The target was the bacterial replication protein DnaC, a loader of the replicative helicase, and the binder was a nanobody. Structures and outcomes were all computed, so a prediction rather than an assay decided each verdict.

Target sequence: MNENLSRTLRELRLGGMAETLEVRLQEASASKLTHLEFLELVLADESLVRGDRKIERGVRRAGFRDVRRLEDFDFAFNRSIDRAKVFELASGHFLRGAKDVLMCGPPGTGKSHLAQAIGHAVIRCGAVVYYRSIFDVVRDFLHDEAMGGEEKVLAKYLKPDLLIIDDMGMKQLPKRSGEYLFEIVMRRHEVRSTMMTTNRPLEDWGKLIGDVPSASAILDRFLQSAEIMKITGRSYRLKNAEKSSKGTKAPPGSTAETKE

Starting nanobody sequence: DVQLVESGGGLVQAGGSLGLSCAASGTTISTYNMGWYRQAPGKQREMVATSLASGFTAYADSAKGRFTISRDNAKNTVYLQMNSLKPEDTAVYYCNYIRFLGPGRVEEYWGQGTQVTVSS

Residues were numbered sequentially along each chain, not by an antibody scheme. The site on the target was largely helical. At one end, Leu70, Glu71, Arg83 and Phe87 faced the nanobody's CDR2 loop. At the other, His93, Leu95, Arg96, Cys125 to Ala127 and Asp161 faced CDR3. Each trial changed the best nanobody so far, called the template, and was compared with it.

## Trial 1: L52Q

Against the target, L52Q made for a far worse predicted binder. Leu52, in CDR2, had rested against the target's Leu70 and Phe87, whereas the glutamine variant could not be placed reliably on the target. A polar amide was probably a poor partner for these two hydrophobic side chains. Leucine was retained.

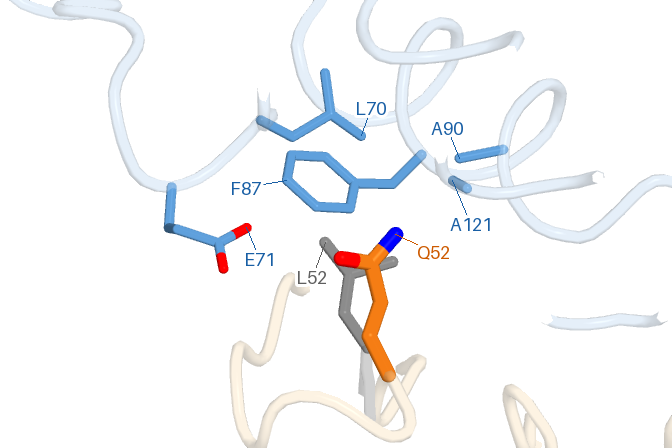
L52Q near the target's Leu70, Phe87 and Ala90, with the old side chain in gray, the new one in orange and target residues in blue. The close-ups each come from a single predicted structure, whose polar contacts are dashed; only those that persist from model to model count as bonds in the text.

## Trial 2: T57I

With T57I, the modelled complex seemed much more loosely bound. Thr57, also in CDR2, had formed a hydrogen bond from its backbone to the target's Arg83. With the larger, nonpolar isoleucine, no dependable binding arrangement emerged. Since the original bond did not involve the side chain, it offered no clear explanation. The change was discarded.

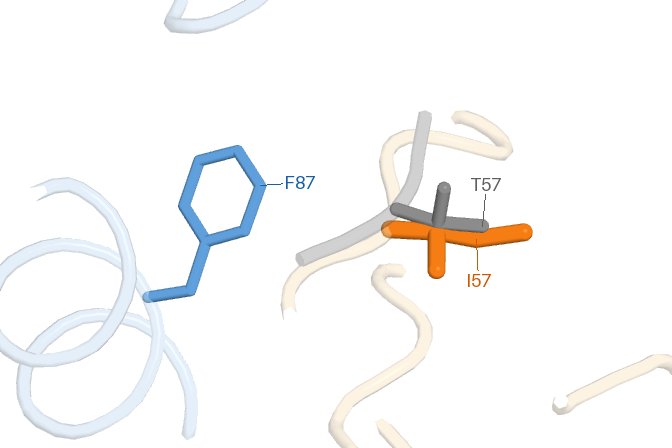
The T57I change, shown with the target's Phe87.

## Trial 3: T57S

For the T57S variant, the interface was predicted to bind far worse. Serine kept the hydroxyl of threonine and lacked only its methyl group, yet the nanobody's position again became uncertain, and the backbone bond to the target's Arg83 could not be assessed. A hydroxyl alone was apparently not enough, and threonine stayed.

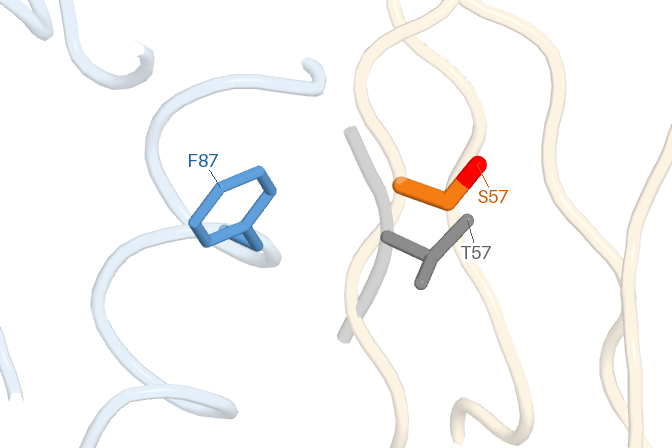
The T57S change beside the target's Phe87.

## Trial 4: T57V

T57V made for a worse binder in the prediction. Valine has nearly the shape of threonine, with a methyl in place of the hydroxyl, and it preserved the backbone hydrogen bond to the target's Arg83. The similar shape may have limited the loss, but the contacts did not reveal its cause. The starting design remained the template.

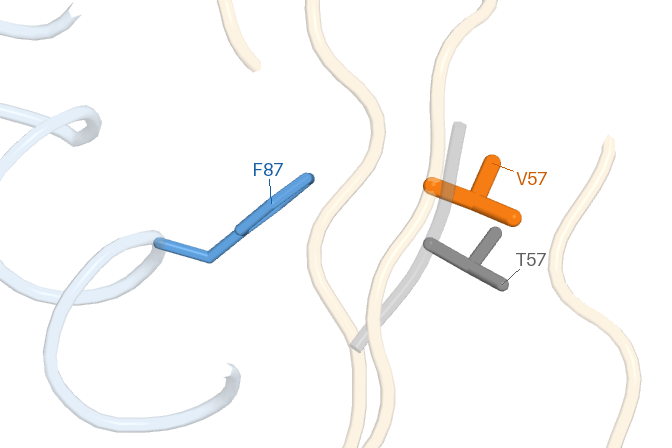
Close-up of T57V with the target's Phe87.

## Trial 5: F56L

With F56L, the computed complex seemed more tightly bound. In CDR2, Phe56 had lain against the target's Glu71 and Phe87. Leucine kept both contacts and also reached the target's Leu70, which the binder's Leu52 ceased to touch. A smaller, branched hydrophobic side chain may have fitted among these residues more readily than a flat ring. The variant became the template.

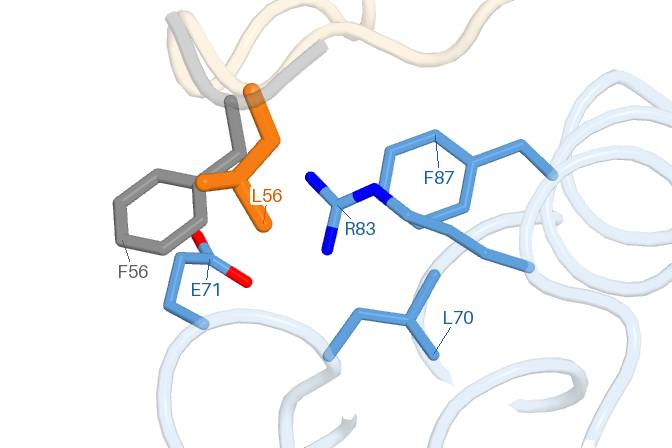
F56L among the target's Leu70, Glu71, Arg83 and Phe87.

## Trial 6: P103I

For the P103I variant, predicted binding was essentially no different. Pro103, in CDR3, had touched the target's Val128, and isoleucine did the same while extending to the target's Lys159. The added contact may have been too peripheral to matter, or offset by the loss of proline's rigidity. Proline was kept.

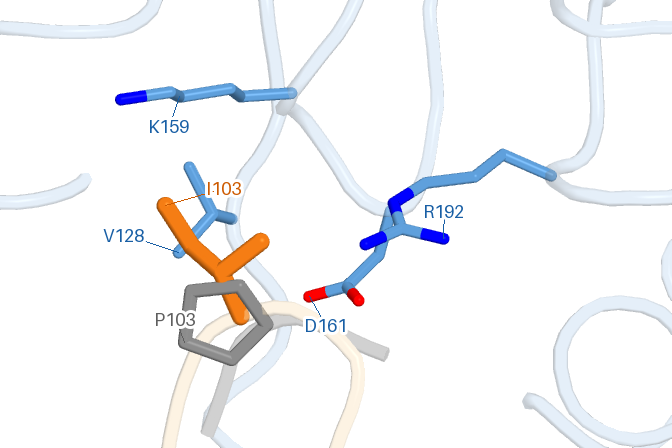
P103I with the target's Val128, Lys159, Asp161 and Arg192.

## Trial 7: T50V/L56R

Together, T50V/L56R made for a worse predicted binder. Both changes lay in CDR2. Val50 contacted the target's Phe87 as threonine had. Arg56 still lay against the target's Glu71 and Phe87, but exchanged leucine's packing against Leu70 for hydrogen bonds to the backbone of the target's Leu70, Glu71 and Phe73. The binder's Leu52 regained its contact with Leu70.

The new arginine also sat close to the target's Arg83, and repulsion may have outweighed the added bonds. Neither change was tested alone, and neither was carried forward.

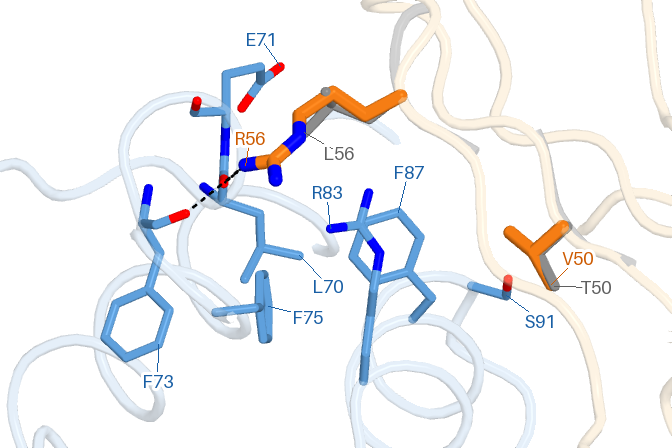
T50V/L56R near the target's Leu70, Glu71, Phe73, Arg83 and Phe87.

## Trial 8: S54R

With S54R, the complex was predicted to be much more loosely bound. Ser54, in CDR2, had nestled against the target's Glu71 and formed a hydrogen bond to it. Arginine lost both interactions and brought its positive charge near the target's Arg124. The lost bond and the repulsion probably both contributed, and new packing by the binder's Leu52 and Ile98 did not compensate. Serine was retained.

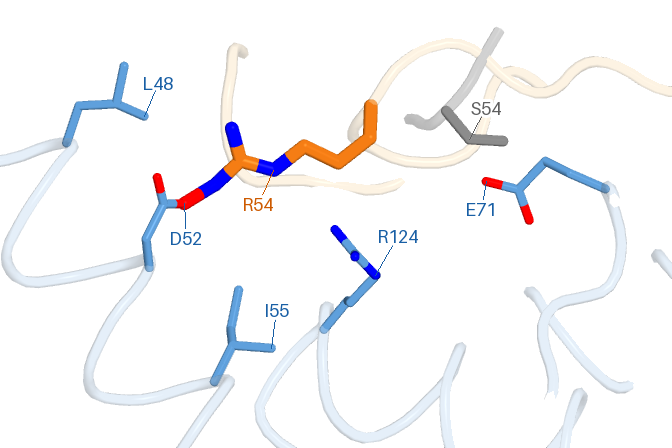
S54R with the target's Asp52, Glu71 and Arg124.

## Trial 9: A58S

For the A58S variant, the modelled interface bound worse. The methyl group of Ala58, in CDR2, had sat against the target's Arg83 and Phe87, while serine touched only Phe87. Elsewhere in the binder, Ser54 lost its packing against the target's Glu71, although Asn33 and Leu52 gained contacts with the target's Ala121 and Ala90, respectively. The added hydroxyl found no hydrogen-bond partner on the target and may have been costly beside an aromatic ring. Alanine stayed.

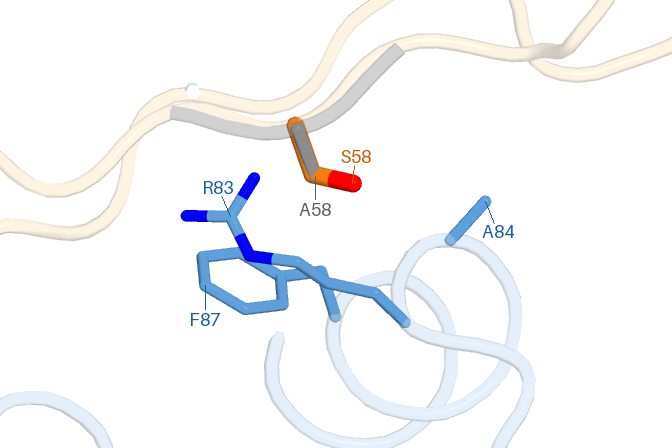
A58S beside the target's Arg83, Ala84 and Phe87.

## Trial 10: N96Y

Against the target, N96Y made for a better predicted binder. Asn96, at the base of CDR3, had formed a hydrogen bond to the target's His93. Tyrosine also bonded to this histidine and packed against it as well, and the added aromatic surface was a plausible source of the gain.

Nearby contacts shifted. The binder's Tyr37 and Gly104 lost hydrogen bonds to the target's His93 and Asp161, respectively, and the binder's Ile98 replaced Val106 against the target's Arg96. The new template carried F56L/N96Y.

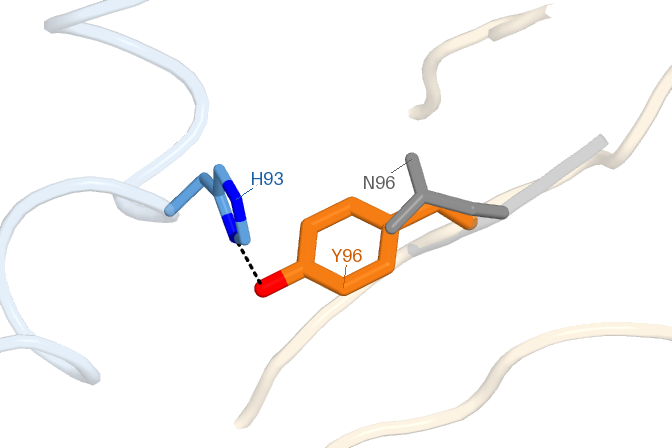
The N96Y change next to the target's His93.

## Trial 11: T57Y

With T57Y, the modelled complex seemed about as tightly bound. Tyrosine preserved the backbone hydrogen bond to the target's Arg83. The binder's Tyr37 gained a bond to the target's Glu88, while its Leu52 lost contact with the target's Leu70. Tolerance of so large a residue argued against a simple size limit at position 57, although the template had changed since the earlier trials there. Threonine was kept.

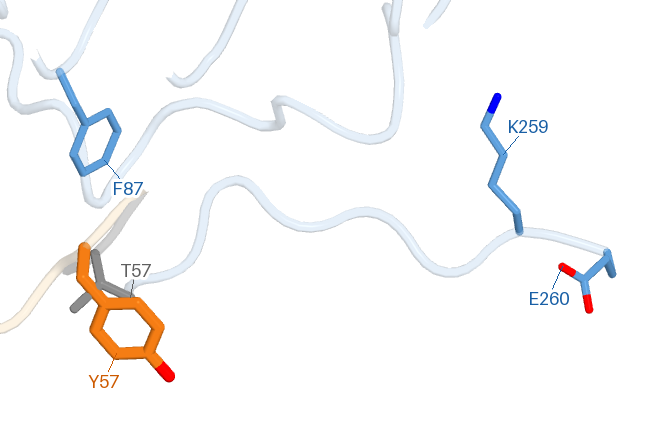
T57Y with the target's Phe87, Lys259 and Glu260.

## Trial 12: L52K

For the L52K variant, the interface was expected to bind far worse. Leucine had packed against the target's Leu70 and Phe87, and with lysine no trustworthy placement of the nanobody was obtained. Like the glutamine result, this suggested that the hydrophobic patch was ill suited to a side chain with a polar or charged tip. The template was unchanged.

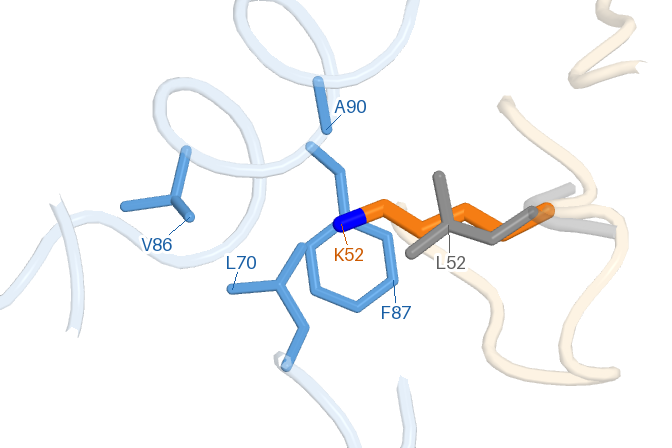
L52K laid onto the earlier design's pose, with the target's Leu70, Val86, Phe87 and Ala90.

## Trial 13: S54R/Y59N

The pair S54R/Y59N made for a worse computed binder. Arg54 gave up serine's contact with the target's Glu71 and approached two like charges, the target's Arg69 and Arg124. At position 59, also in CDR2, tyrosine and asparagine both merely grazed the target's Ala84. The binder's Glu108 gained a salt bridge to the target's Arg96, but this did not offset the loss. Given its earlier result alone, S54R was the likelier cause. Both changes were dropped.

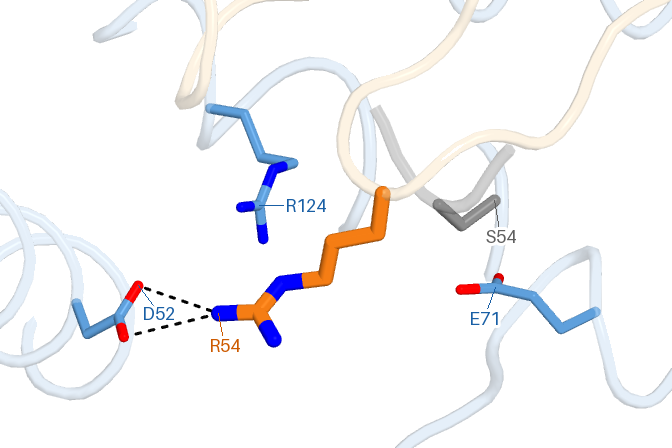
The S54R change near the target's Asp52, Glu71 and Arg124.

## Trial 14: I98V/F100S

With I98V/F100S, the predicted complex seemed more tightly bound. Both changes reduced the size of CDR3 side chains. Ile98 had touched the target's Gly92, Arg96 and Cys125, whereas valine touched only Gly92. Phe100 had spread across the target's Leu95, Cys125, Gly126, Ala127 and Asp161.

Ser100 kept the backbone-to-backbone bond with Cys125 and the packing against Gly126 and Ala127, and added hydrogen bonds to the Gly126 backbone and to Asp161. A small hydroxyl may have suited these polar groups better than a ring, although this trial could not separate the two changes. Both entered the template.

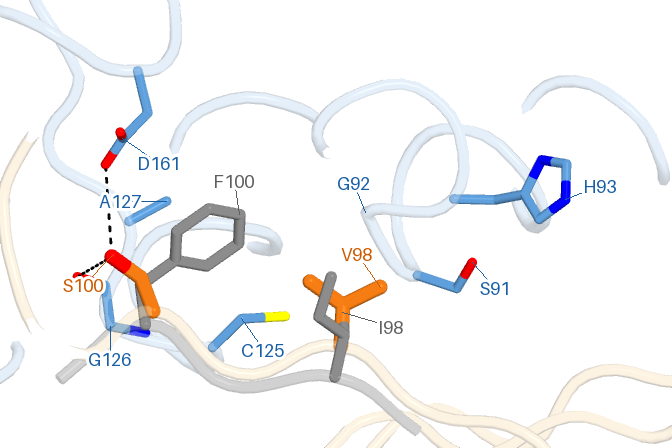
I98V/F100S with the target's Gly92, Cys125, Gly126, Ala127 and Asp161.

## Trial 15: Y32Q/V106Y

For the Y32Q/V106Y variant, the computed interface bound far worse. Tyr32, in CDR1, had rested on the target's Cys125, but glutamine made no lasting contact. In CDR3, Tyr106 touched the target's Leu95, Arg96 and Asp161 as valine had, while trading a backbone hydrogen bond to Arg96 for a bond to Asp161.

The binder's Ser100 and Pro103 also lost their packing against the target's Ala127 and Val128, respectively, so the larger residue may have displaced the loop. The loss could not be assigned to either change alone, and neither was kept.

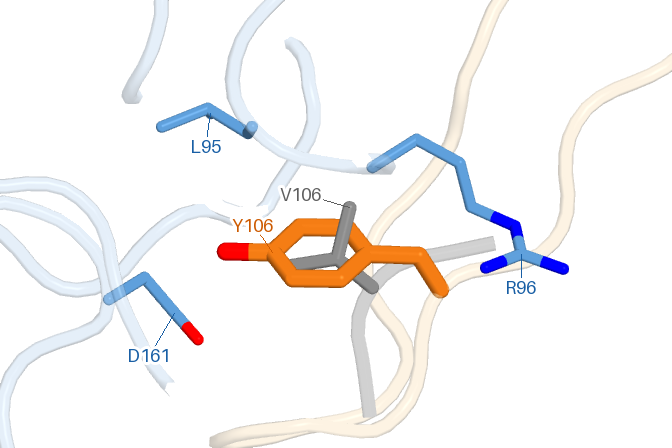
The V106Y change against the target's Leu95, Arg96 and Asp161.

## Trial 16: S100F

The reversion S100F made for a worse predicted binder. Phenylalanine recovered its broad packing but lost serine's hydrogen bonds to the target's Gly126 and Asp161. The binder's Pro103 lost contact with the target's Val128, and its Val106 lost both the packing against the target's Leu95 and the backbone bond to Arg96.

Because Val98 was present in both designs, this comparison isolated a benefit of serine, probably through its own bonds and the room it left for the loop. Ser100 was retained.

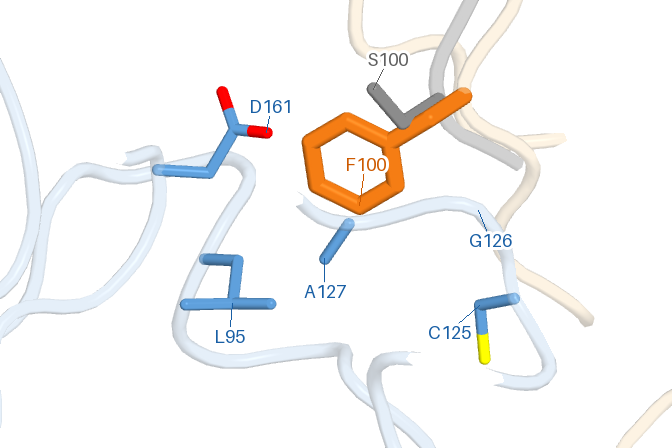
S100F with the target's Leu95, Cys125, Gly126, Ala127 and Asp161.

## Trial 17: A53S/S54T

With A53S/S54T, the modelled complex seemed about as tightly bound as before. At position 53 in CDR2, serine only brushed the target's Arg124, as alanine had. Thr54 preserved serine's hydrogen bond and packing with the target's Glu71 and added a contact with Arg124. Keeping a small hydroxyl residue probably maintained the local fit. Neither change was adopted.

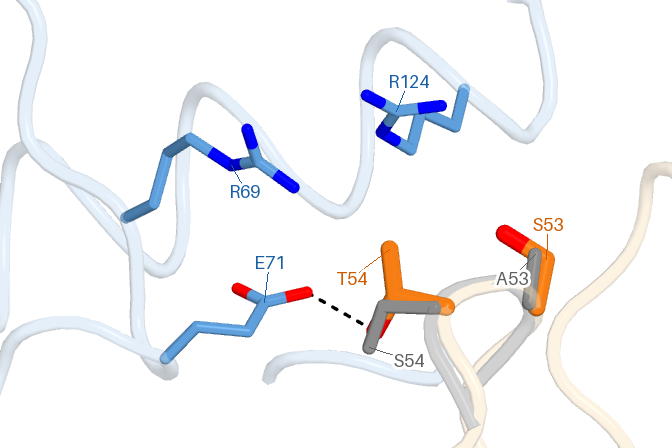
A53S/S54T near the target's Arg69, Glu71 and Arg124.

## The final design and the target's preferences

The best design was that of trial 14, which carried F56L/N96Y/I98V/F100S. It was predicted to bind far better than the starting nanobody, and its interface was modelled with confidence.

Final nanobody sequence: DVQLVESGGGLVQAGGSLGLSCAASGTTISTYNMGWYRQAPGKQREMVATSLASGLTAYADSAKGRFTISRDNAKNTVYLQMNSLKPEDTAVYYCYYVRSLGPGRVEEYWGQGTQVTVSS

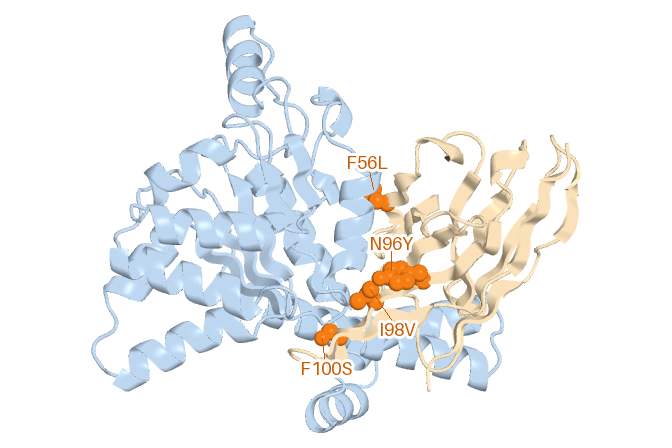
The whole final complex, with the target in pale blue, the binder in pale orange and the side chains that differ from the start as orange spheres.

Around the target's Phe87 and Leu70, the predictions favored compact nonpolar side chains in CDR2, namely leucine at binder positions 52 and 56 and alanine at 58. Position 54 was best served by a small hydroxyl residue bonded to the target's Glu71. Threonine was the safe choice at 57, where tyrosine was tolerated but isoleucine, serine and valine were not, for reasons the contacts left unclear.

In CDR3, the predictions favored tyrosine at 96, against the target's His93, and serine at 100, bonded to the target's Cys125, Gly126 and Asp161. Val98 accompanied that serine without an established benefit of its own. The binder's Tyr32 and Val106 were worth preserving, although they were only tested together.

The predictions disfavored polar or charged residues at 52, a hydroxyl at 58 and phenylalanine at 100. They also disfavored designs that put arginine near the target's own arginines, at 54 and, less certainly, at 56. Extra contacts helped only in some cases, apparently when the side chain matched the local size and chemistry of the target.